Q: The target is an HTH luxR-type domain-containing protein from Actinomycetota: MSRADEDPELTREDIVLLQAMSTDDTLEAIARRLDTSVRTLRRRSRSLHDRIGVSGRVEAAVWAACRGLVSR

The starting antibody Fv is: VH: QVQLQQPGAELVKPGASVKMSCKASGYTFTSSDMTWVKQRPGQGLEWIGDILPSYKYANYNEKFKSKATLTVDTSSSTAYMQLRSLTSEDSAVYYCARDHNGYIGSYSYSDYWGQGTSVTVSS VL: DIVLTQSPVSLAVSLGQRATISCRASESVELLGKNFLYWYQQKPGQAPKLLIYRASNLQSGIPARFSGSGSRTDFTLTIHPVEADDVATYYCQQAKINSSTFGGGTKLEIK

Modelled complex:
């Protein structure tokens, strides 16, 4: 109950990833901007989505926007 | 014992560029952001930007986006800042500082500082 | 950008007394229930030194006579009792998300 009622703590890396993935950019464009691979980007996104309790990129963007972590 | 080693001084001509280093030791370089700060003589602190070594991702103060470029070399645990098109307004001390890298509730704050590089722009 | 306004610009305080320094933000520095506001001490010719993180947490190795308080837009650094070693300039900084700003600084002198 209390765990489900609190937002997870996010690292600076998590926030950068969440912000980049909350755009319309392709995974290739994001990976290039963050100097990483698409494979790594997918793996880190999956881990992040699990920790914040969302099932995909769109839900993650909404989650972030509701918390003031991204613009919209 | 966290240490950030910066060269003490750089004397440069107007219009040139300078690239200064910040060599880190005593911690895992990729686990923390590196922040850069400008301080003109007798004036306050001014945030230039920071760089996230794990992604080699830099955030800039808009004022400095056309002036500064932040990079890292993770193999040598060294952060770099290049200043270009130097003018007398760029004469200042430039600090690097390690940000404590934690969770969102422990967002980056500069817990260890280099001693600064004094840049003097003169003809 | 979030503008930080420090007051006073300078103050003189007698040894053993209380120094109070204010930092006011143009918009809230609160994110996810935490205030991303930091205090630094800088002595002439030296790099800044972190005193307080996230508004009210004392950095390791800093004397307990330093304390921070406040939330959202209004923050205070308190030094009590003031000692001769505290002569310095003090800066607040916000680092809420993606960017950072410093306050203009407050010089503390012994009266």

A: Every structure and effect here comes from computational prediction, not measurement.

Q: Numbering each chain sequentially, heavy Tyr57 rests against target Val16 and Leu34. Do you estimate that Tyr57→His strengthens, weakens or preserves binding?

A: Strengthens it greatly, by this estimate, making this mutant the incumbent. Histidine keeps only the Val16 contact, and heavy Ile104 loses its backbone hydrogen bond with target Leu10. These losses don't explain the gain.

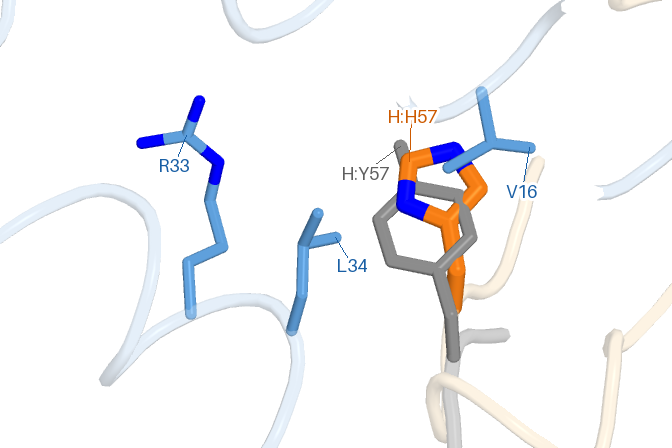
Heavy Tyr57→His, with the old side chain gray, the new orange, and target Val16, Arg33 and Leu34 blue. Throughout, dashed lines are the polar contacts of just the one model drawn; the text follows the consensus of the predictions, so the two can differ.

Q: Heavy Tyr107 grazes target Arg12, heavy Ser108 has no steady partner, and light Ile97 contacts target Leu69. True or false: heavy Tyr107→Gly and Ser108→Asp with light Ile97→Leu would cost binding.

A: True, predicted binding falls, although Asp108 forms a salt bridge with target Arg12 and Leu97 adds a backbone hydrogen bond to it. Glycine may loosen the loop.

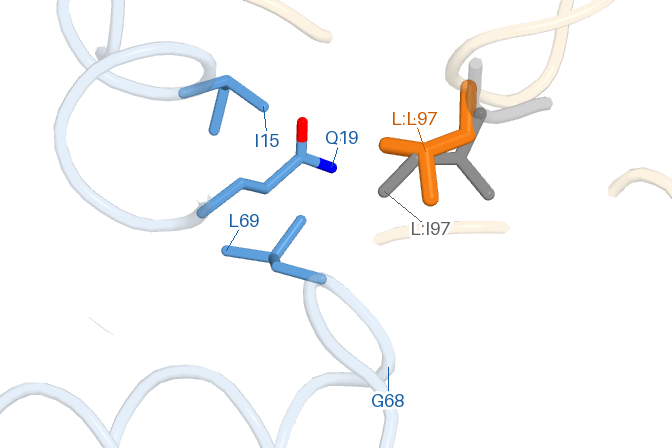
Light Ile97→Leu beside target Ile15, Gln19 and Leu69.

Q: Heavy Tyr55 lies against target Glu13, Val16, Leu34 and Arg44, hydrogen-bonding to the last. Heavy Tyr103 contacts target Glu9 and Thr11, and heavy Gly105 brushes target Leu10. Would Tyr55→Phe, Tyr103→Pro and Gly105→Glu help or hurt?

A: Hurt, in the prediction. Phenylalanine keeps the packing without the hydrogen bond, proline loses Thr11, and glutamate puts negative charge near Glu9. Any could contribute.

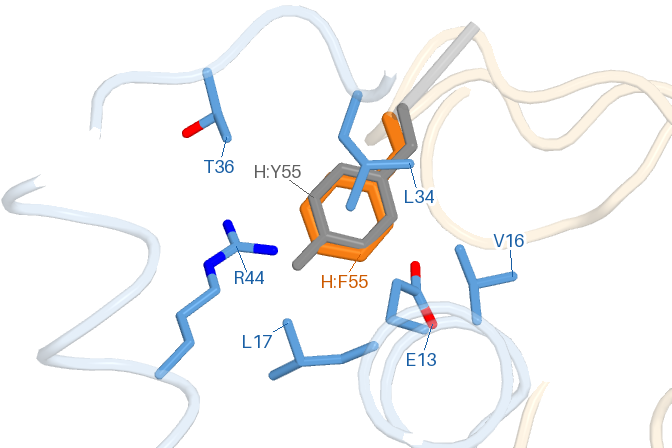
Heavy Tyr55→Phe among target Glu13, Val16, Leu34 and Arg44.

Q: Heavy Gly102 makes no lasting target contact. Does Gly102→Asp improve binding, or is it a liability?

A: It's a predicted liability. Aspartate finds no partner either, so contacts don't explain it; the loop may need glycine's backbone freedom.

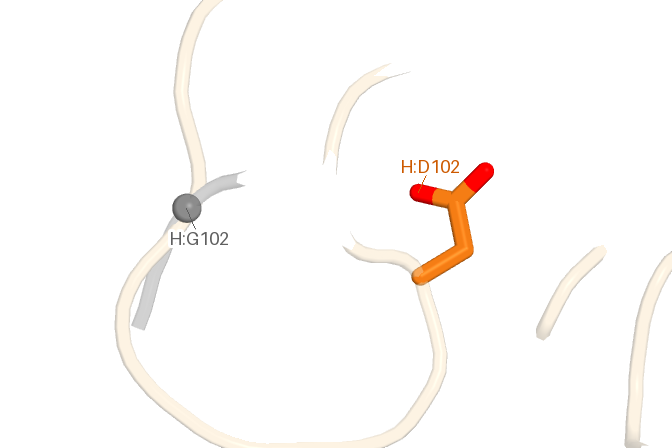
Heavy Gly102→Asp, with the old binder overlaid on the new pose and no target residue nearby.

Q: Sort heavy Tyr55→Arg, replacing the ring that hydrogen-bonds to target Arg44: stronger binder, weaker binder, or no change?

A: Much weaker, as modelled, with no reliable placement on the target. Arginine probably sacrifices the ring's fit against target Val16 and Leu34 while bringing positive charge toward Arg44.

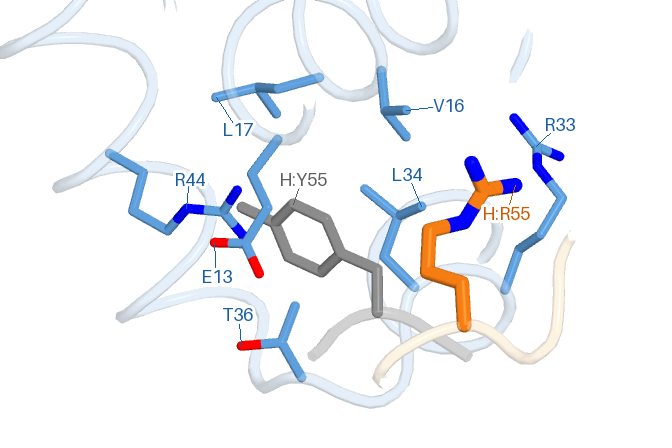
Heavy Tyr55→Arg among target Glu13, Val16, Leu34 and Arg44.

Q: Heavy Asp33 salt-bridges target Arg12, heavy Leu52 contacts target Arg12, Glu13 and Val16, and light Leu32 meets target Arg67 and Leu69. What's your estimate for heavy Asp33→Asn, Leu52→Met and Tyr55→Asp with light Leu32→Ser?

A: Binding weakens sharply, by this estimate, and the pose is uncertain. Losing a ring, a salt bridge and a nonpolar contact together may be too much.

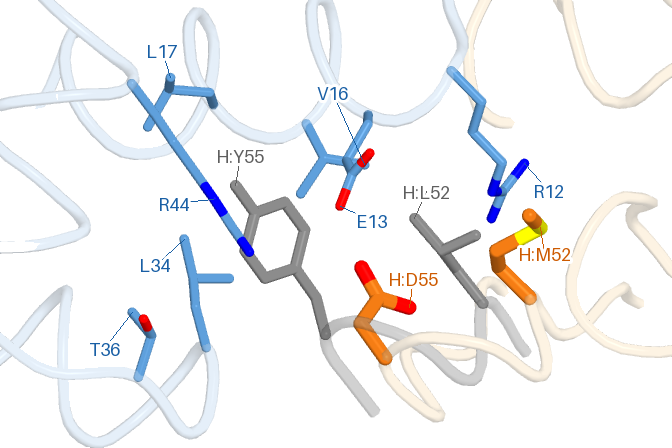
Heavy Tyr55→Asp and Leu52→Met near target Arg12, Val16 and Arg44.

Q: Heavy Asp33 pairs with target Arg12, while heavy Ile104 and Tyr107 only skim target Leu10 and Arg12, respectively. True or false: Asp33→Gln, Ile104→Thr and Tyr107→Asn would cost binding.

A: False; predicted binding improves, and this becomes the incumbent. Gln33 contacts Arg12 without the salt bridge, Asn107 grazes target Glu9, and heavy Tyr103 gains target Ile15. Thr104 nestles against Leu10, hydrogen-bonding to its backbone through both backbone and side chain. A small hydroxyl-bearing residue plausibly suits this exposed target loop, though its effect isn't isolated.

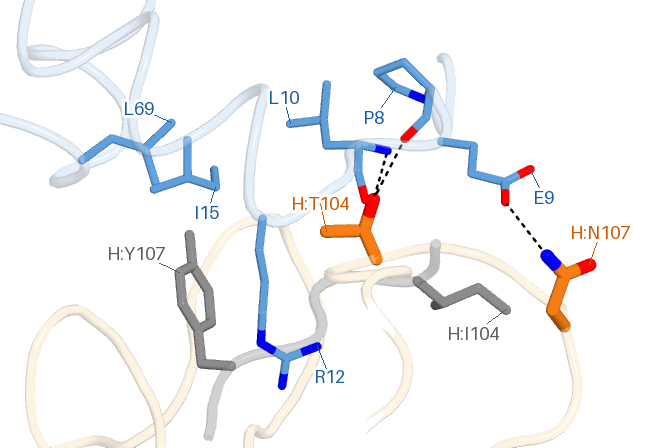
Heavy Ile104→Thr and Tyr107→Asn near target Glu9, Leu10 and Arg12.

Q: Heavy Leu52 touches target Arg12 and Glu13, and heavy Asn101 hydrogen-bonds to both. Heavy Lys56 salt-bridges target Asp35, and light Leu31 covers target Gly68 and Leu69. Would heavy Leu52→Ser, Lys56→Arg and Asn101→Asp with light Leu31→Ile help or hurt?

A: Hurt badly, by prediction, leaving no dependable pose. Serine may be too small to replace leucine, and aspartate may repel Glu13.

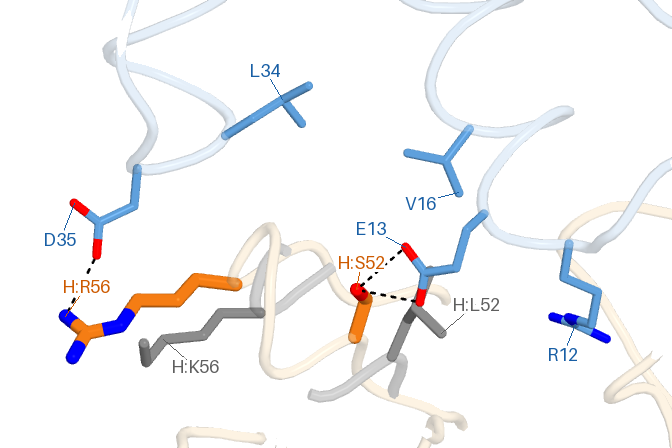
Heavy Leu52→Ser and Lys56→Arg near target Arg12, Glu13 and Asp35.

Q: Heavy Tyr55 now also reaches target Thr36, while heavy Lys56 and Thr104 hold target Asp35 and Leu10, respectively. Does combining Tyr55→Ala, Lys56→Arg and Thr104→Tyr improve binding, or is it a liability?

A: It's a large computed liability, with contacts unresolved. Alanine presumably leaves a gap, and tyrosine could crowd the target's loop.

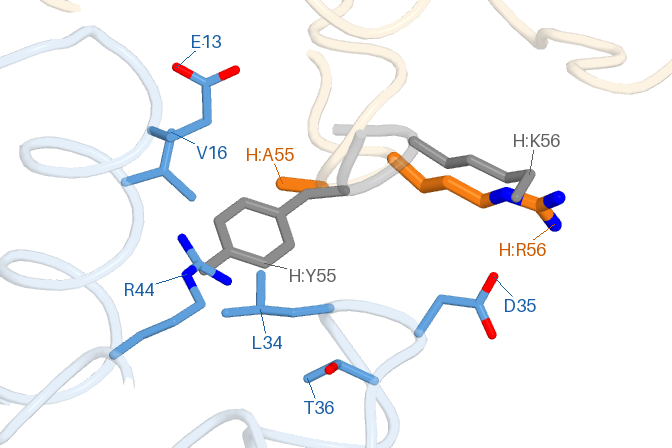
Heavy Tyr55→Ala and Lys56→Arg near target Leu34, Asp35 and Arg44.

Q: Heavy Thr30 grazes target Glu13, which heavy Ser54 hydrogen-bonds; heavy Thr104 and Asn107 adjoin target Leu10 and Glu9. Sort Thr30→Arg, Ser54→Ile, Thr104→Asp and Asn107→Asp together: stronger, weaker or unchanged?

A: Far weaker, as predicted, with no settled arrangement. Isoleucine lacks serine's hydroxyl, and both aspartates may repel Glu9.

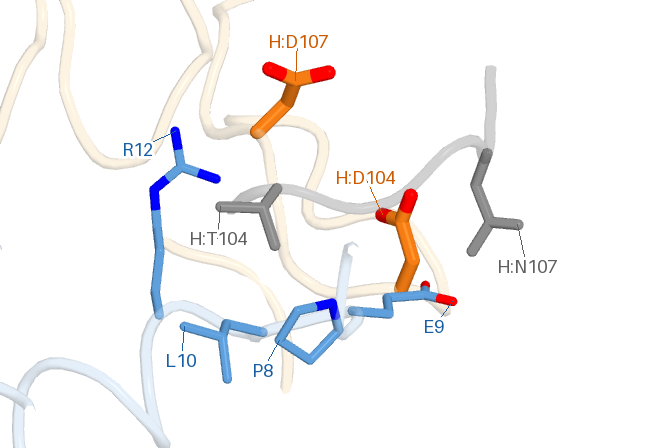
Heavy Thr104→Asp and Asn107→Asp, overlaid on the earlier pose, near target Glu9 and Leu10.

Q: Heavy Ser31, Pro53 and Ser108 lack stable target contacts; light Ile97 touches target Leu69. What's your estimate for heavy Ser31→Asp, Pro53→Val and Ser108→Asp with light Ile97→Leu?

A: Binding strengthens, by this estimate, giving a new incumbent. Leu97 keeps Leu69 and adds a backbone hydrogen bond to target Arg12, while heavy Gln33 stops packing against that arginine. The new heavy residues find no steady partners, so the added bond may matter, but credit remains uncertain. Asp108 and Leu97 also appear in the weaker heavy Gly107 mutant, suggesting that glycine or the surrounding sequence explains that loss.

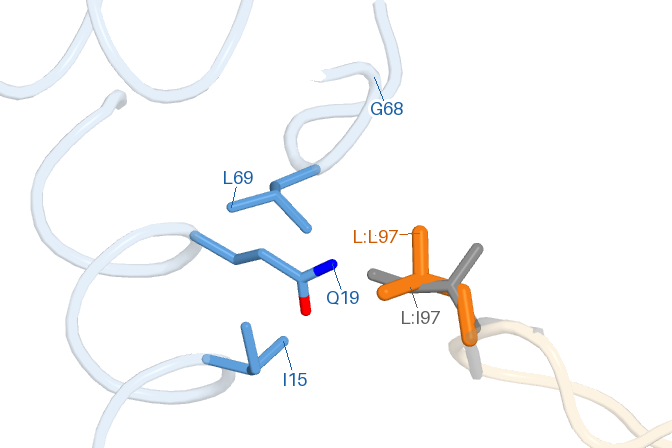
Light Ile97→Leu beside target Ile15, Gln19 and Leu69.

Q: Heavy Tyr55, light Leu97 and light Asn98 hydrogen-bond to target Arg44, Arg12 and Gln19, respectively. True or false: Tyr55→Asn, Leu97→Gly and Asn98→Asp would cost binding.

A: True, much predicted binding is lost, and no convincing pose emerges. Smaller side chains at heavy 55 and light 97 probably strip packing from two separate patches.

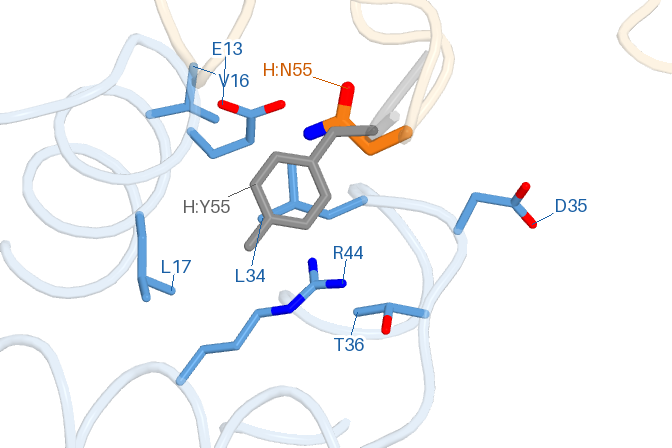
Heavy Tyr55→Asn, overlaid on the earlier pose, near target Val16, Leu34 and Arg44.

Q: At those same contacts, would heavy Tyr55→Met with light Leu97→Gln and Asn98→His help or hurt?

A: Hurt greatly, as modelled, with placement again doubtful. Methionine offers neither ring nor hydroxyl, and polar glutamine may suit target Leu69 poorly.

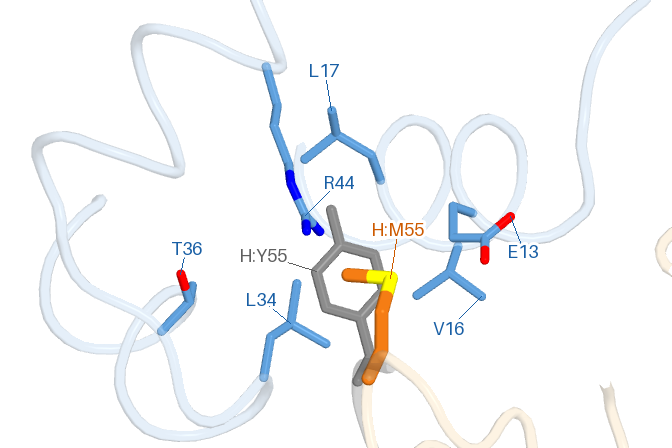
Heavy Tyr55→Met among target Glu13, Val16, Leu34 and Arg44.

Q: Heavy Thr30, Leu52 and Tyr55 all border target Glu13, and light Leu97 meets target Leu69. Does combining Thr30→Arg, Leu52→Phe, Tyr55→Ser and Leu97→Phe improve binding, or is it a liability?

A: It's a severe predicted liability, without a trustworthy pose. Serine likely underfills the tyrosine's site, while the phenylalanines may overfill theirs.

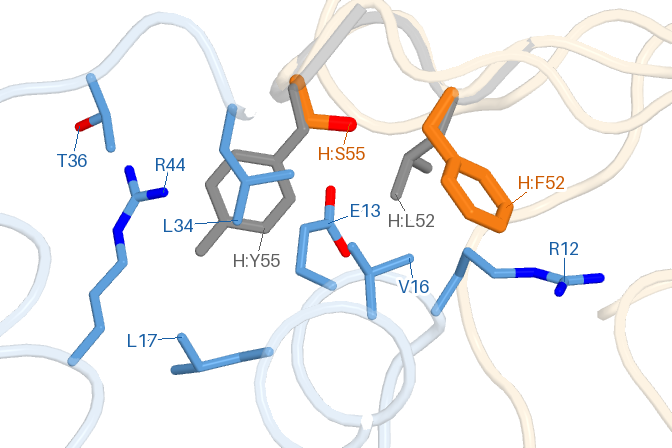
Heavy Tyr55→Ser and Leu52→Phe, overlaid on the earlier pose, near target Arg12, Val16 and Arg44.

Q: Heavy Tyr103 lies along target Thr11, Arg12 and Ile15; heavy Tyr55 and Thr104 bond to target Arg44 and Leu10. Sort Tyr55→Arg, Tyr103→Thr and Thr104→Phe together: stronger, weaker or unchanged?

A: Far weaker, by prediction, with no clear contacts. Arg55, already damaging alone, could suffice, so the other substitutions are hard to judge.

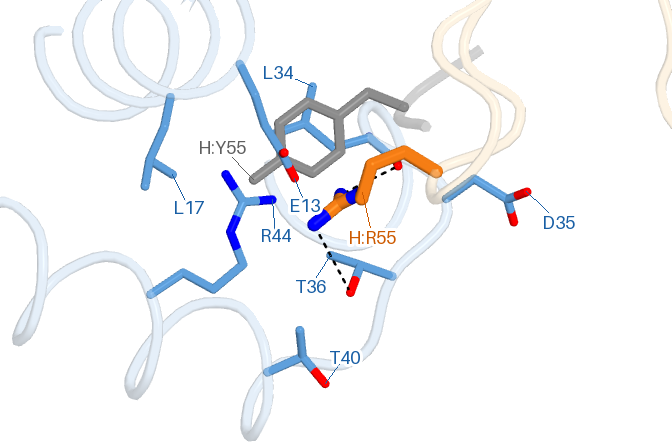
Heavy Tyr55→Arg near target Glu13, Leu34 and Arg44.

Q: Heavy Thr30 skims target Glu13, heavy Leu52 and Tyr103 both contact target Arg12, and light Asn98 bonds to target Gln19. What's your estimate for Thr30→Ser, Leu52→Asn, Tyr103→Phe and Asn98→Gly together?

A: Binding weakens greatly, by this estimate, and the pose is unreliable even with heavy Tyr55 intact. Losing leucine's nonpolar surface or the Gln19 bond could be responsible.

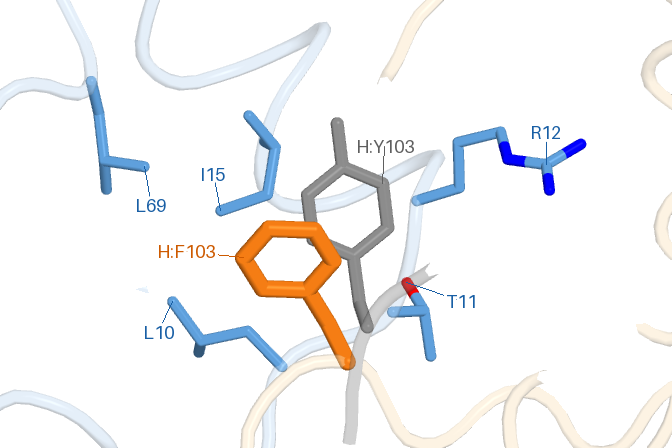
Heavy Tyr103→Phe beside target Thr11, Arg12 and Ile15.

Q: Which design is best overall?

A: The incumbent carrying heavy Ser31→Asp, Asp33→Gln, Pro53→Val, Tyr57→His, Ile104→Thr, Tyr107→Asn and Ser108→Asp, plus light Ile97→Leu. It is predicted to bind far better than the start, with moderate confidence in its interface.

Its sequence is: VH: QVQLQQPGAELVKPGASVKMSCKASGYTFTDSQMTWVKQRPGQGLEWIGDILVSYKHANYNEKFKSKATLTVDTSSSTAYMQLRSLTSEDSAVYYCARDHNGYTGSNDYSDYWGQGTSVTVSS VL: DIVLTQSPVSLAVSLGQRATISCRASESVELLGKNFLYWYQQKPGQAPKLLIYRASNLQSGIPARFSGSGSRTDFTLTIHPVEADDVATYYCQQAKLNSSTFGGGTKLEIK

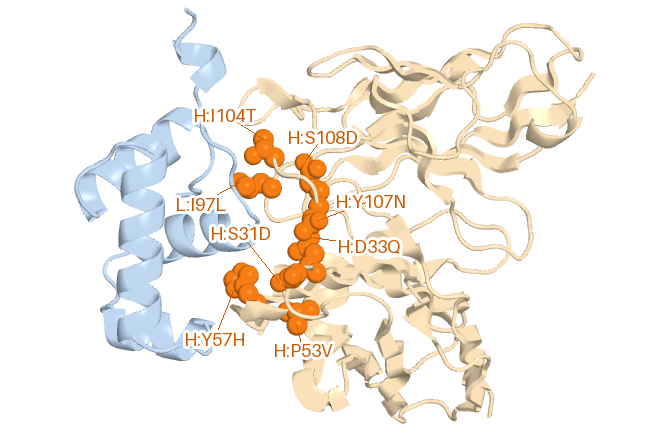
The final complex, with the target pale blue, the binder pale orange and substituted side chains as orange spheres.

Q: What does this target want from a binder?

A: The predictions favor tyrosine at heavy 55, its ring against target Val16 and Leu34 and its hydroxyl available to target Arg44. Single substitutions also support histidine over tyrosine at heavy 57 and glycine over aspartate at heavy 102.

The remaining preferences rest on contacts and combined substitutions. Heavy Leu52 and Tyr103 supply packing around target Arg12, while light leucines 31, 32 and 97 gather around target Leu69. Among polar side chains, heavy Gln33 pairs with target Arg12, heavy Ser54 with target Glu13, heavy Lys56 with target Asp35, heavy Thr104 with the target's Leu10 backbone, and light Asn98 with target Gln19.

The predictions discourage replacing heavy Tyr55 and, less conclusively, replacing heavy Leu52 or light Asn98, putting aromatic bulk at heavy 104, or adding acidic side chains near target Glu9.